Side-chain choices for an antibody against a Flavobacterium receiver domain

The surface this antibody Fv covers is a largely hydrophobic stretch of helix, bordered by loops that carry charged and polar side chains. It belongs to a response regulator receiver domain-containing protein from Flavobacterium.

Target sequence: MKKAELTYIIDDDNIFVFVLKKLLEKNENFVQVKDFKNGEDVLDILEKNSEFPDIILLDINMPVVDGWQFLQKLEELPNKEKLKVFVMSSSIDVADVEKSKEFTTVKNYISKPINQEKLNELLSLL

Starting antibody: VH: QVQLQESGPGLVKPSQTLSLTCSFSGFSEPASELYFGWIRQPSGKGLEWLAYIAVYDIAAYNPSLKSRLTISKDTSKNQVSLKITSVTAADTAVYFCARINGNSFDYWGQGTLVTVSS VL: DIQMTQSTSSLSASVGDRVTITCRASQRIEGYVAWYQQKPGKAVKLLIYYASSLQSGVPSRFSGSGSGTDYTLTISSLQQEDFATYFCQQFLNAIFTFGQGTKLEIK

A model of the two together, with the target as the first chain:
């Protein structure tokens, strides 16, 4: 059975995050959800080994913190192979999809808006 | 070309339900992916957010008014609606609908005046 | 709830002046502040989002700045058409909150 006990959302679009959290709450396969406005707080948590999410849902096009820079820093972590990142974007850009494949932590590239079908497909990749 | 147009009753008696409709067109996104809000402005006063509706009928309401408000979206008609129950003179205002993008309202209608009077 | 305070309700200035309108949040916010222009008989217009990003189609004389609790809208060289009321707005915890407005009057 594919369940995510802990999911991080990294996205600075507050209404999108509100909607996504409501969708995750309705899905019994997502137990605990935490959201972050930028990746620096998440990097600090992971570097200190204080907590480890099963899934990171990452907006690649955040205006303040570049999601690509976050992914580069994740690749430097010793436990990176345990991380499962799903990149979220408003559109599918072939160049961005190919760039995301350069990161061993990225498992898939998902277009917004997110729905229950996309969430269940995401779980199938765990 | 983006257009938002509010329509309402103009005059409503106290204790009745106020019903507002916003017709929208010209957005490149499908109606199901659009987020809308309602904002009001009493004469000579500031803006007060009332409610918004997002995808999958996920909605939020101003906490001080929540028990009296209902927002809905009809994607087949390209309409967003707001109902306010048990109106009083304090509900007299210009009512705006607006499209939400991220954390802000990037397109606004012209507004429709609603007066609550005996 | 977060309150947005625009301490100046009315401000007078001349064409060509640099004008600054301020907005203060009742607690620290993460820069998700928007600024709006309202003219009588016209639709409200978004000017600035994310505290400092200029909305498409808005003249470059408008700019936004700020962090924490203090945010500003600046008009670098005031034009006749900038006579209006300006509102700040924030979004936190699923709630939108507007400032009470600052009316900009041209001398």
């Amino acid at each position: 059975m594919k369940k995510a006990e802990l999911t991080y959302i990294i996205d600075d679009d507050n209404i999108f995050v509100f909607v996504l959290k409501k969708l995750l709450e309705k899905n019994e396969n997502f137990v605990q959800v935490k959201d972050f406005k930028n990746g620096e707080d998440v990097l600090d948590i992971l570097e200190k080994n204080s907590e480890f999410p099963d899934i990171i849902l990452l907006d690649i096009n955040m205006p303040v913190v570049d999601g690509w820079q976050f992914l580069q820093k994740l690749e430097e972590l010793p436990n990176k192979e345990k991380l499962k990142v799903f990149v979220m974007s408003s559109s599918i850009d072939v160049a961005d999809v190919e760039k995301s494949k350069e990161f061993t932590t990225v498992k898939n590239y998902i277009s917004k808006p997110i729905n229950q079908e996309k969430l269940n497909e995401l779980l199938s990749l765990l | 070309q983006v257009q938002l147009q509010e329509s309402g009753p103009g005059l409503v008696k106290p204790s009745q339900t106020l019903s507002l409709t916003c017709s929208f067109s010209g957005f490149s996104e499908p109606a199901s992916e659009l987020y809308f809000g309602w904002i009001r402005q009493p004469s000579g006063k500031g803006l007060e957010w009332l409610a918004y509706i997002a995808v999958y009928d996920i909605a939020a309401y101003n906490p001080s008014l929540k028990s009296r408000l209902t927002i809905s979206k009809d994607t087949s008609k390209n309409q967003v609606s707001l109902k306010i129950t048990s109106v009083t003179a304090a509900d007299t205002a210009v009512y705006f609908c607006a499209r939400i993008n991220g954390n802000s309202f990037d397109y606004w209608g012209q507004g429709t005046l609603v007066t609550v009077s005996s | 709830d977060i309150q947005m305070t625009q301490s100046t309700s009315s401000l007078s200035a001349s064409v060509g002046d640099r004008v600054t309108i301020t907005c203060r949040a009742s607690q620290r916010i993460e820069g998700y502040v928007a600024w709006y222009q309202q003219k009588p008989g016209k639709a409200v217009k978004l000017l600035i989002y994310y505290a400092s990003s200029l909305q498409s189609g808005v003249p470059s004389r408008f700019s936004g700045s700020g962090s924490g609790t203090d945010y500003t809208l600046t008009i670098s060289s005031l034009q006749q058409e900038d006579f209006a009321t300006y509102f700040c707005q924030q979004f936190l915890n699923a709630i939108f909150t507007f400032g009470q407005g600052t009316k900009l009057e041209i001398k």

Every structure and binding effect described here is computed, with none measured. Antibody residues carry H: for the heavy chain or L: for the light chain, target residues have no prefix, and numbering runs sequentially along each chain. Each variant is made from and compared with the baseline, the best design so far.

What does H:Y56D/H:I58M do to the starting design?

Prediction: This pair is expected to destabilize the complex. In the baseline's CDR-H2, H:Y56 lies against L23 and N115, while H:I58 covers F18, V19, K22 and L23. The variant cannot be placed reliably, so its contacts are unknown. A carboxylate beside hydrophobic L23 is a plausible cost, though either edit could be responsible.

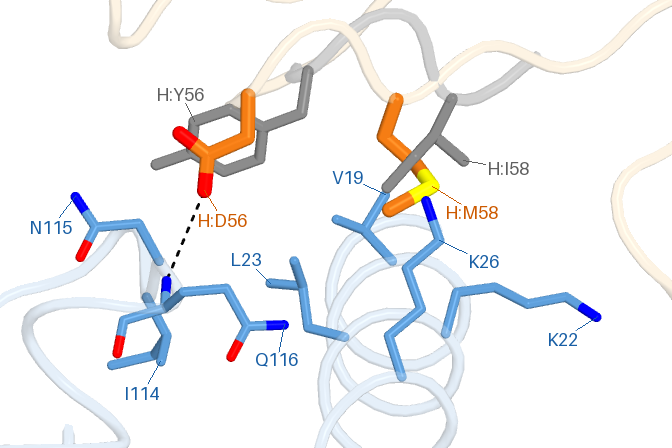
H:Y56D/H:I58M near V19, K22, L23 and N115, with old side chains gray, new ones orange and target residues blue. Only one of the repeated predictions is pictured each time, with dashes for its possible hydrogen bonds; the discussion ignores those that don't recur across predictions.

How does H:Y52W/H:N103T compare?

Prediction: Computed stability is about the same, and the baseline stays. Tryptophan extends the F18 contact of H:Y52 to I15 and V19. In CDR-H3, however, threonine only grazes N14, where asparagine packs and bonds to the backbone. L:Y32 also loses its packing against D12. The gains and losses may cancel.

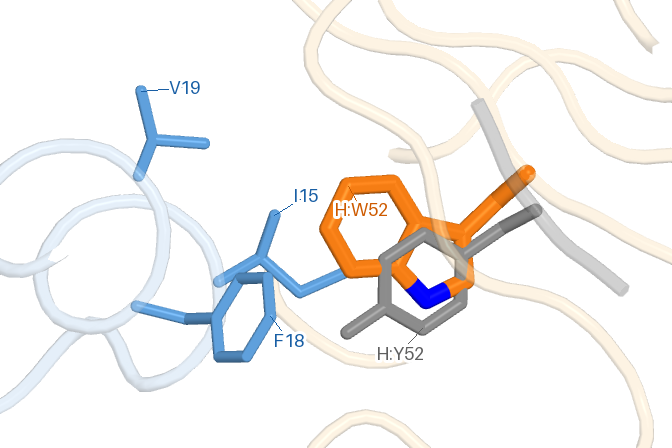
H:Y52W beside I15, F18 and V19.

What follows from H:Y56L/H:N103S?

Prediction: The modelled complex is destabilized. These edits replace the ring against L23 and N115 and the amide bonded to the N14 backbone. Smaller side chains may fall short of those partners, but there is no dependable structure to confirm it.

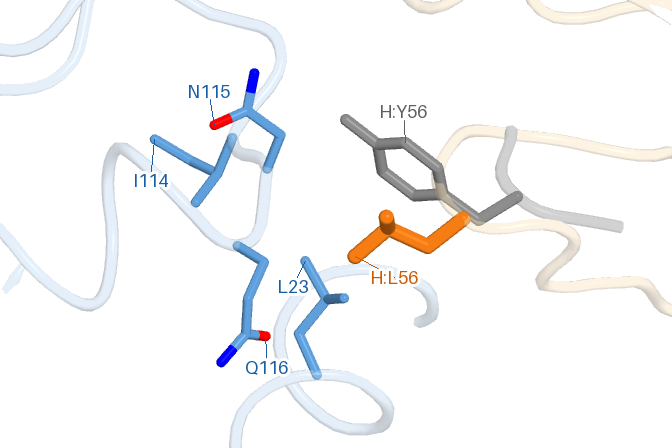
H:Y56L with L23, I114, N115 and Q116.

What is the effect of H:E33D?

Prediction: This edit is predicted to destabilize the complex. The CDR-H1 glutamate rests against P113, while the aspartate's placement is uncertain. Because the charge is unchanged and the side chain is one methylene shorter, reach may matter here.

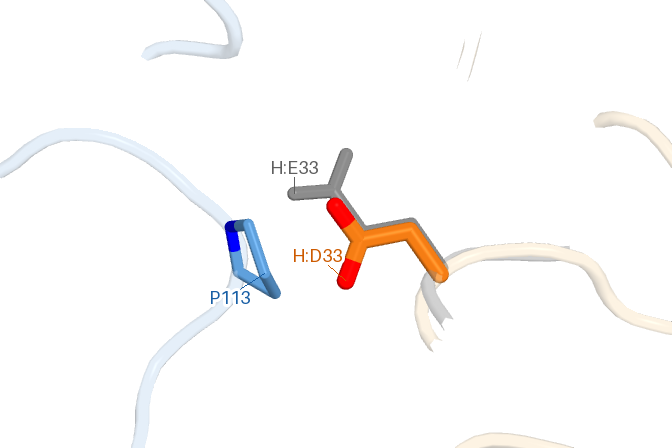
H:E33D near P113, with the variant laid onto the baseline's pose.

How does H:E33V/H:I58D fare?

Prediction: Together the edits destabilize the computed complex. No trustworthy arrangement emerges. Valine may be too short for the P113 contact, and aspartate puts a charge where isoleucine meets F18, V19 and L23. The two effects cannot be separated.

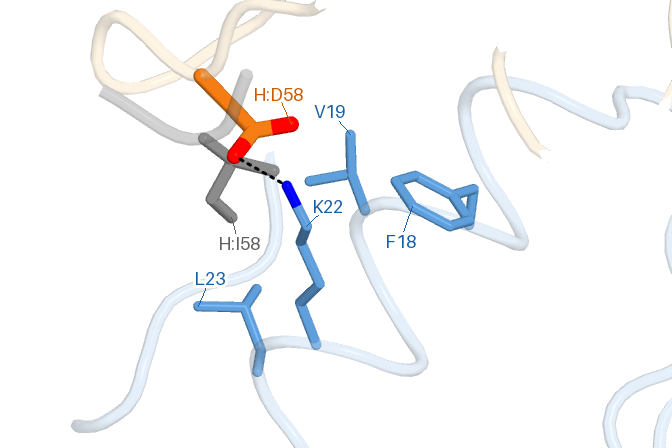
H:I58D among F18, V19, K22 and L23.

What happens with L:Y32F?

Prediction: The edit is predicted to stabilize the complex, and it enters the baseline. Removing the hydroxyl in CDR-L1 costs a hydrogen bond to the D12 backbone, but the ring keeps its D12 packing and adds K37. Hydrogen bonds appear from H:Y56 to the I114 backbone, from H:N103 to the D12 backbone, and from the L:L92 backbone to N14, although H:Y56 leaves N115. Phenylalanine may let the wider interface settle differently, with H:N103 taking over as the partner of D12.

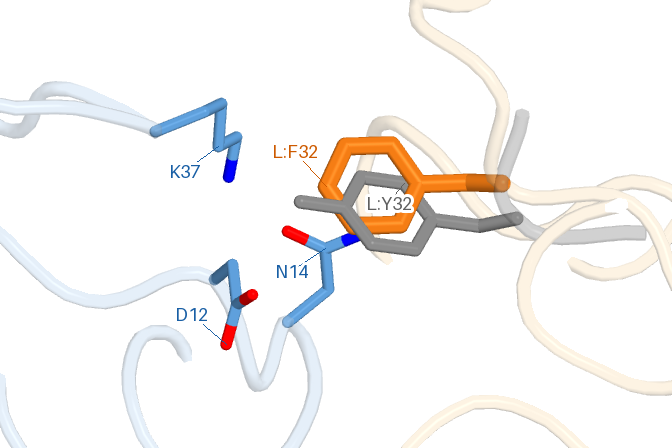
L:Y32F beside D12, N14 and K37.

With L:F32 in place, what does H:A54G do?

Prediction: It is expected to destabilize the complex. The alanine in CDR-H2 brushes I15 and V19, whereas glycine makes no consistent contact. H:Y35 gains packing against V19 and H:Y56 against N115, but the L:L92 backbone bond to N14 disappears. The methyl group may fill a small space or restrain the loop.

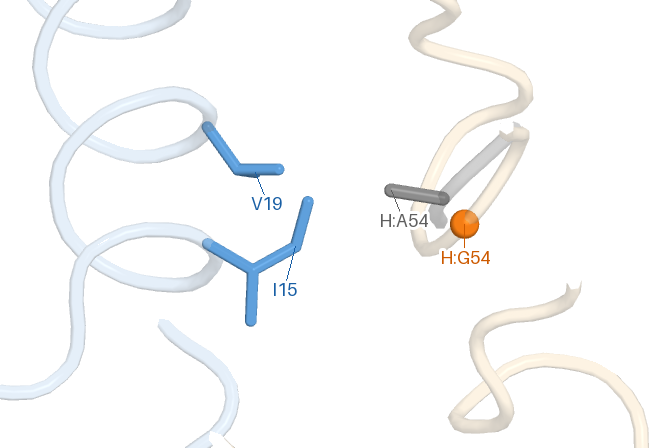
H:A54G near I15 and V19.

How does the complex respond to H:Y35W/H:Y56W?

Prediction: Strong destabilization is expected. In the baseline, H:Y35 touches I15, and H:Y56 both packs against L23 and bonds to the I114 backbone. Tryptophan is bulkier and lacks the hydroxyl, so crowding or a lost bond could be the cause, though the variant's geometry is unresolved.

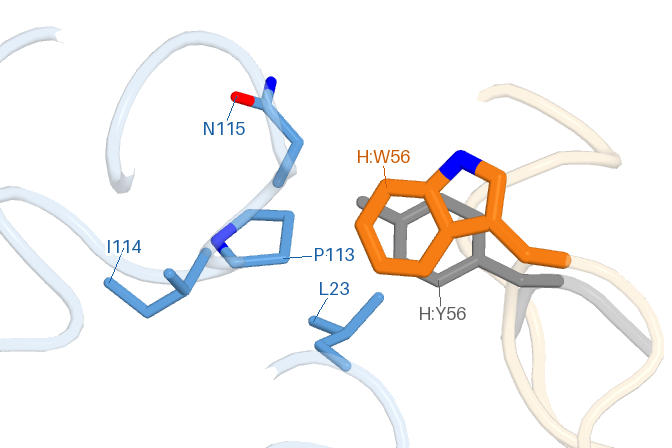
H:Y56W with L23, P113, I114 and N115.

What comes of H:N103R/L:F91L?

Prediction: The pair greatly destabilizes the modelled complex. H:N103 bonds to the backbones of D12 and N14, while L:F91 in CDR-L3 packs against N14 and I15 and bonds to N14 through its own backbone. The new contacts cannot be established. A long arginine may fit poorly where a compact amide serves, but leucine could also contribute.

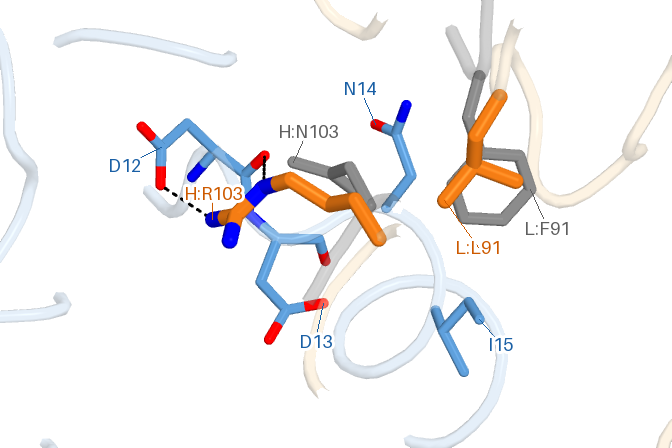
H:N103R/L:F91L around D12, D13, N14 and I15.

What does H:I100V/L:L92K change?

Prediction: These edits are predicted to destabilize the complex sharply. Valine trims a CDR-H3 side chain that touches I15, and lysine adds charge at a position whose backbone bonds to N14. Lysine could in principle keep that bond, and without a reliable structure the size of the loss is unexplained.

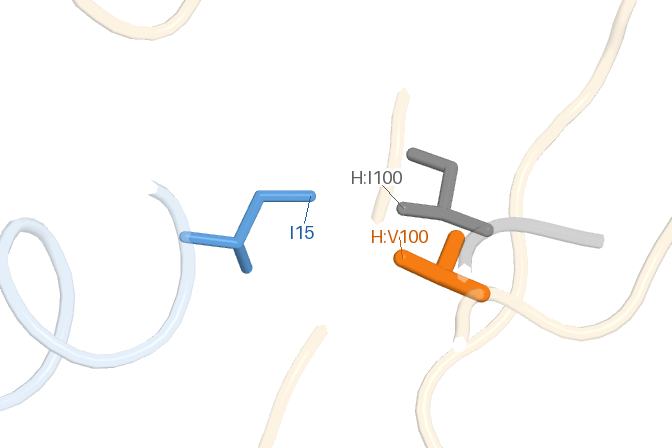
H:I100V next to I15.

How does L:E30K/L:L92Y fare?

Prediction: The computed complex is strongly destabilized. Glutamate only skims K37, whereas the new lysine packs against it, bringing like charges together. Tyrosine finds no lasting contact. The backbone bonds from L:91 and L:92 to N14 vanish, as does the bond from H:Y56 to I114, despite added packing at N14, V19 and N115. Repulsion and lost hydrogen bonds are plausible causes.

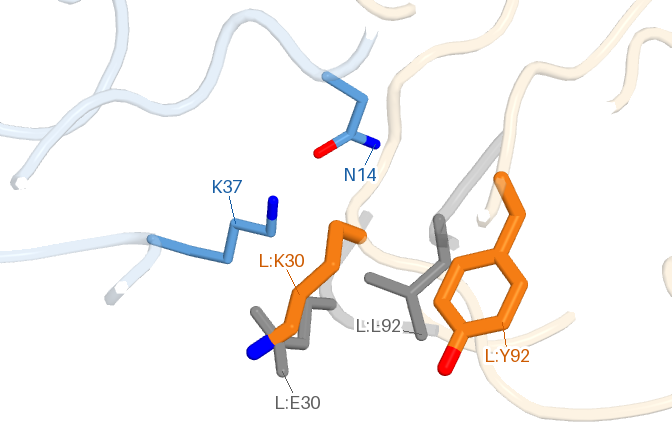
L:E30K/L:L92Y near N14 and K37.

What is the effect of H:E33L/L:F91S?

Prediction: Stabilization is expected, and both edits join the baseline. H:E33 has no persistent contact in the L:F32 background, while leucine packs against P113, a reasonable match for proline's nonpolar ring. Serine gives up packing against N14 and I15 but keeps the backbone bond to N14. L:F32 and L:A94 now reach N14 and H:Y35 reaches V19, while H:I100 leaves I15. The smaller residue may let its neighbours close in, though neither edit can be credited alone.

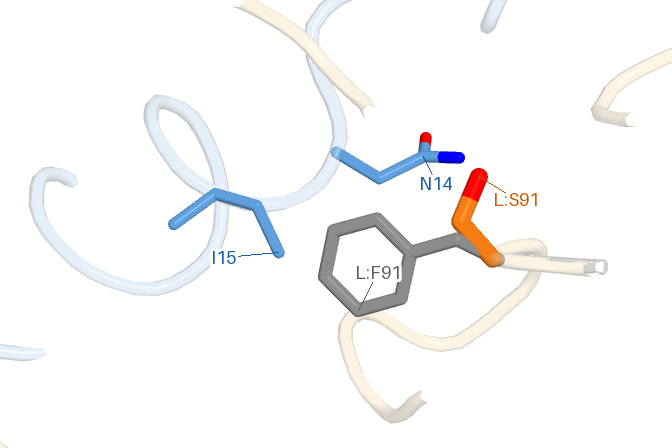
L:F91S beside N14 and I15.

What happens with L:F32Y/L:A94G?

Prediction: This variant is predicted to destabilize the complex severely. Tyrosine touches the same D12, N14 and K37 as phenylalanine, so its contacts explain little, although the earlier single edit favors phenylalanine. Glycine loses alanine's contact with F18 and only grazes N14 and I15. H:N103 also loses its N14 packing, while H:V55 gains P113. The missing methyl group probably adds to the cost.

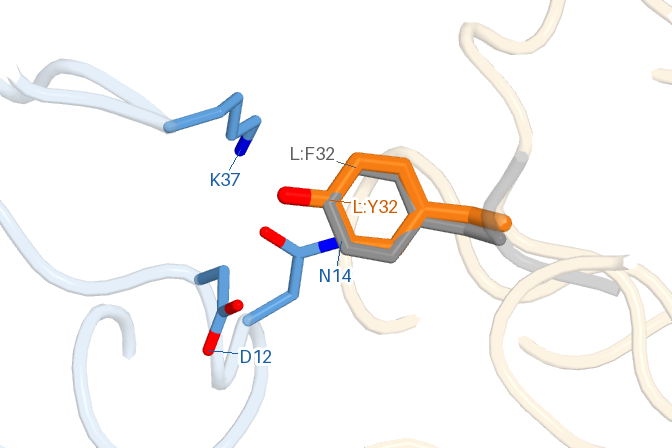
L:F32Y with D12, N14 and K37.

How does L:S91N/L:L92Y compare?

Prediction: The pair stabilizes the modelled complex and is carried forward. Asparagine retains the backbone bond to N14 and adds one through its side chain. Where leucine only brushes N14 and K37, tyrosine packs against K37 and bonds to it through the backbone. L:A94 loses contact with I15. An aromatic ring suits lysine's long aliphatic stem, but L:L92Y also appears in the unfavorable pair with L:E30K, so any benefit may depend on its neighbours.

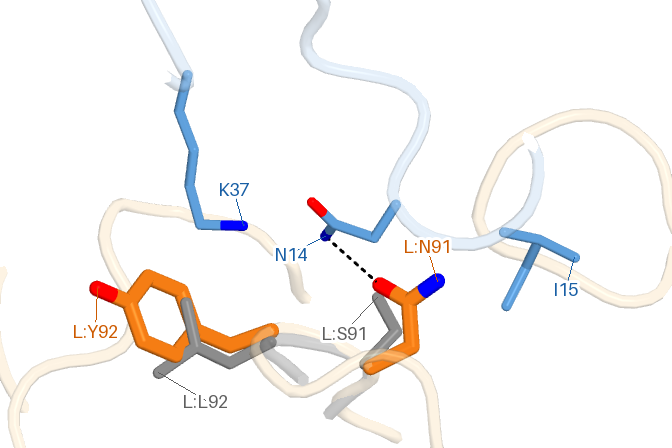
L:S91N/L:L92Y around N14, I15 and K37.

The best design overall carries H:E33L/L:Y32F/L:F91N/L:L92Y relative to the start. Its complex is predicted to be far more stable, and its interface is modelled with confidence.

Final antibody: VH: QVQLQESGPGLVKPSQTLSLTCSFSGFSEPASLLYFGWIRQPSGKGLEWLAYIAVYDIAAYNPSLKSRLTISKDTSKNQVSLKITSVTAADTAVYFCARINGNSFDYWGQGTLVTVSS VL: DIQMTQSTSSLSASVGDRVTITCRASQRIEGFVAWYQQKPGKAVKLLIYYASSLQSGVPSRFSGSGSGTDYTLTISSLQQEDFATYFCQQNYNAIFTFGQGTKLEIK

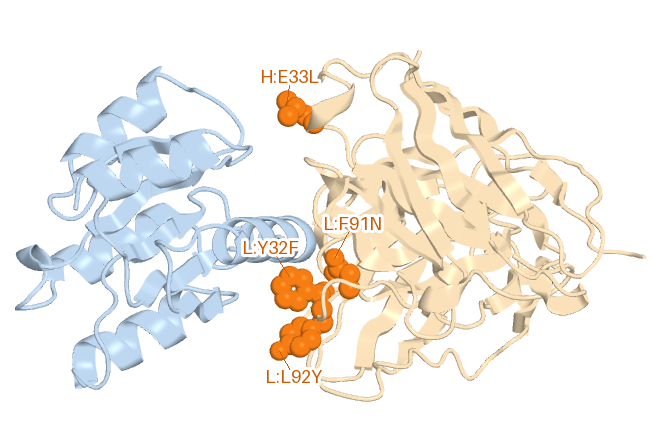
The whole final complex, with the target pale blue, the antibody pale orange and side chains that differ from the start as orange spheres.

Against this target, the predictions favor nonpolar cover for the helix: H:I58 across F18, V19, K22 and L23, the rings of H:Y35, H:Y52 and L:F96 at I15, and the small H:A60 and L:A94 at F18. Beside the helix, they favor leucine at H:33 against P113 and tyrosine at H:56 spanning L23 and I114. At the polar edge, they favor compact amides at H:103 and L:91 for hydrogen bonds around D12 and N14, with phenylalanine at L:32 and tyrosine at L:92 against K37.

Single edits argue against aspartate at H:33, glycine at H:54 and tyrosine at L:32. With less certainty, paired edits argue against replacing H:Y56, putting an acid on the hydrophobic helix, lengthening H:103 to arginine, removing the methyl group at L:94, or placing lysine near K37.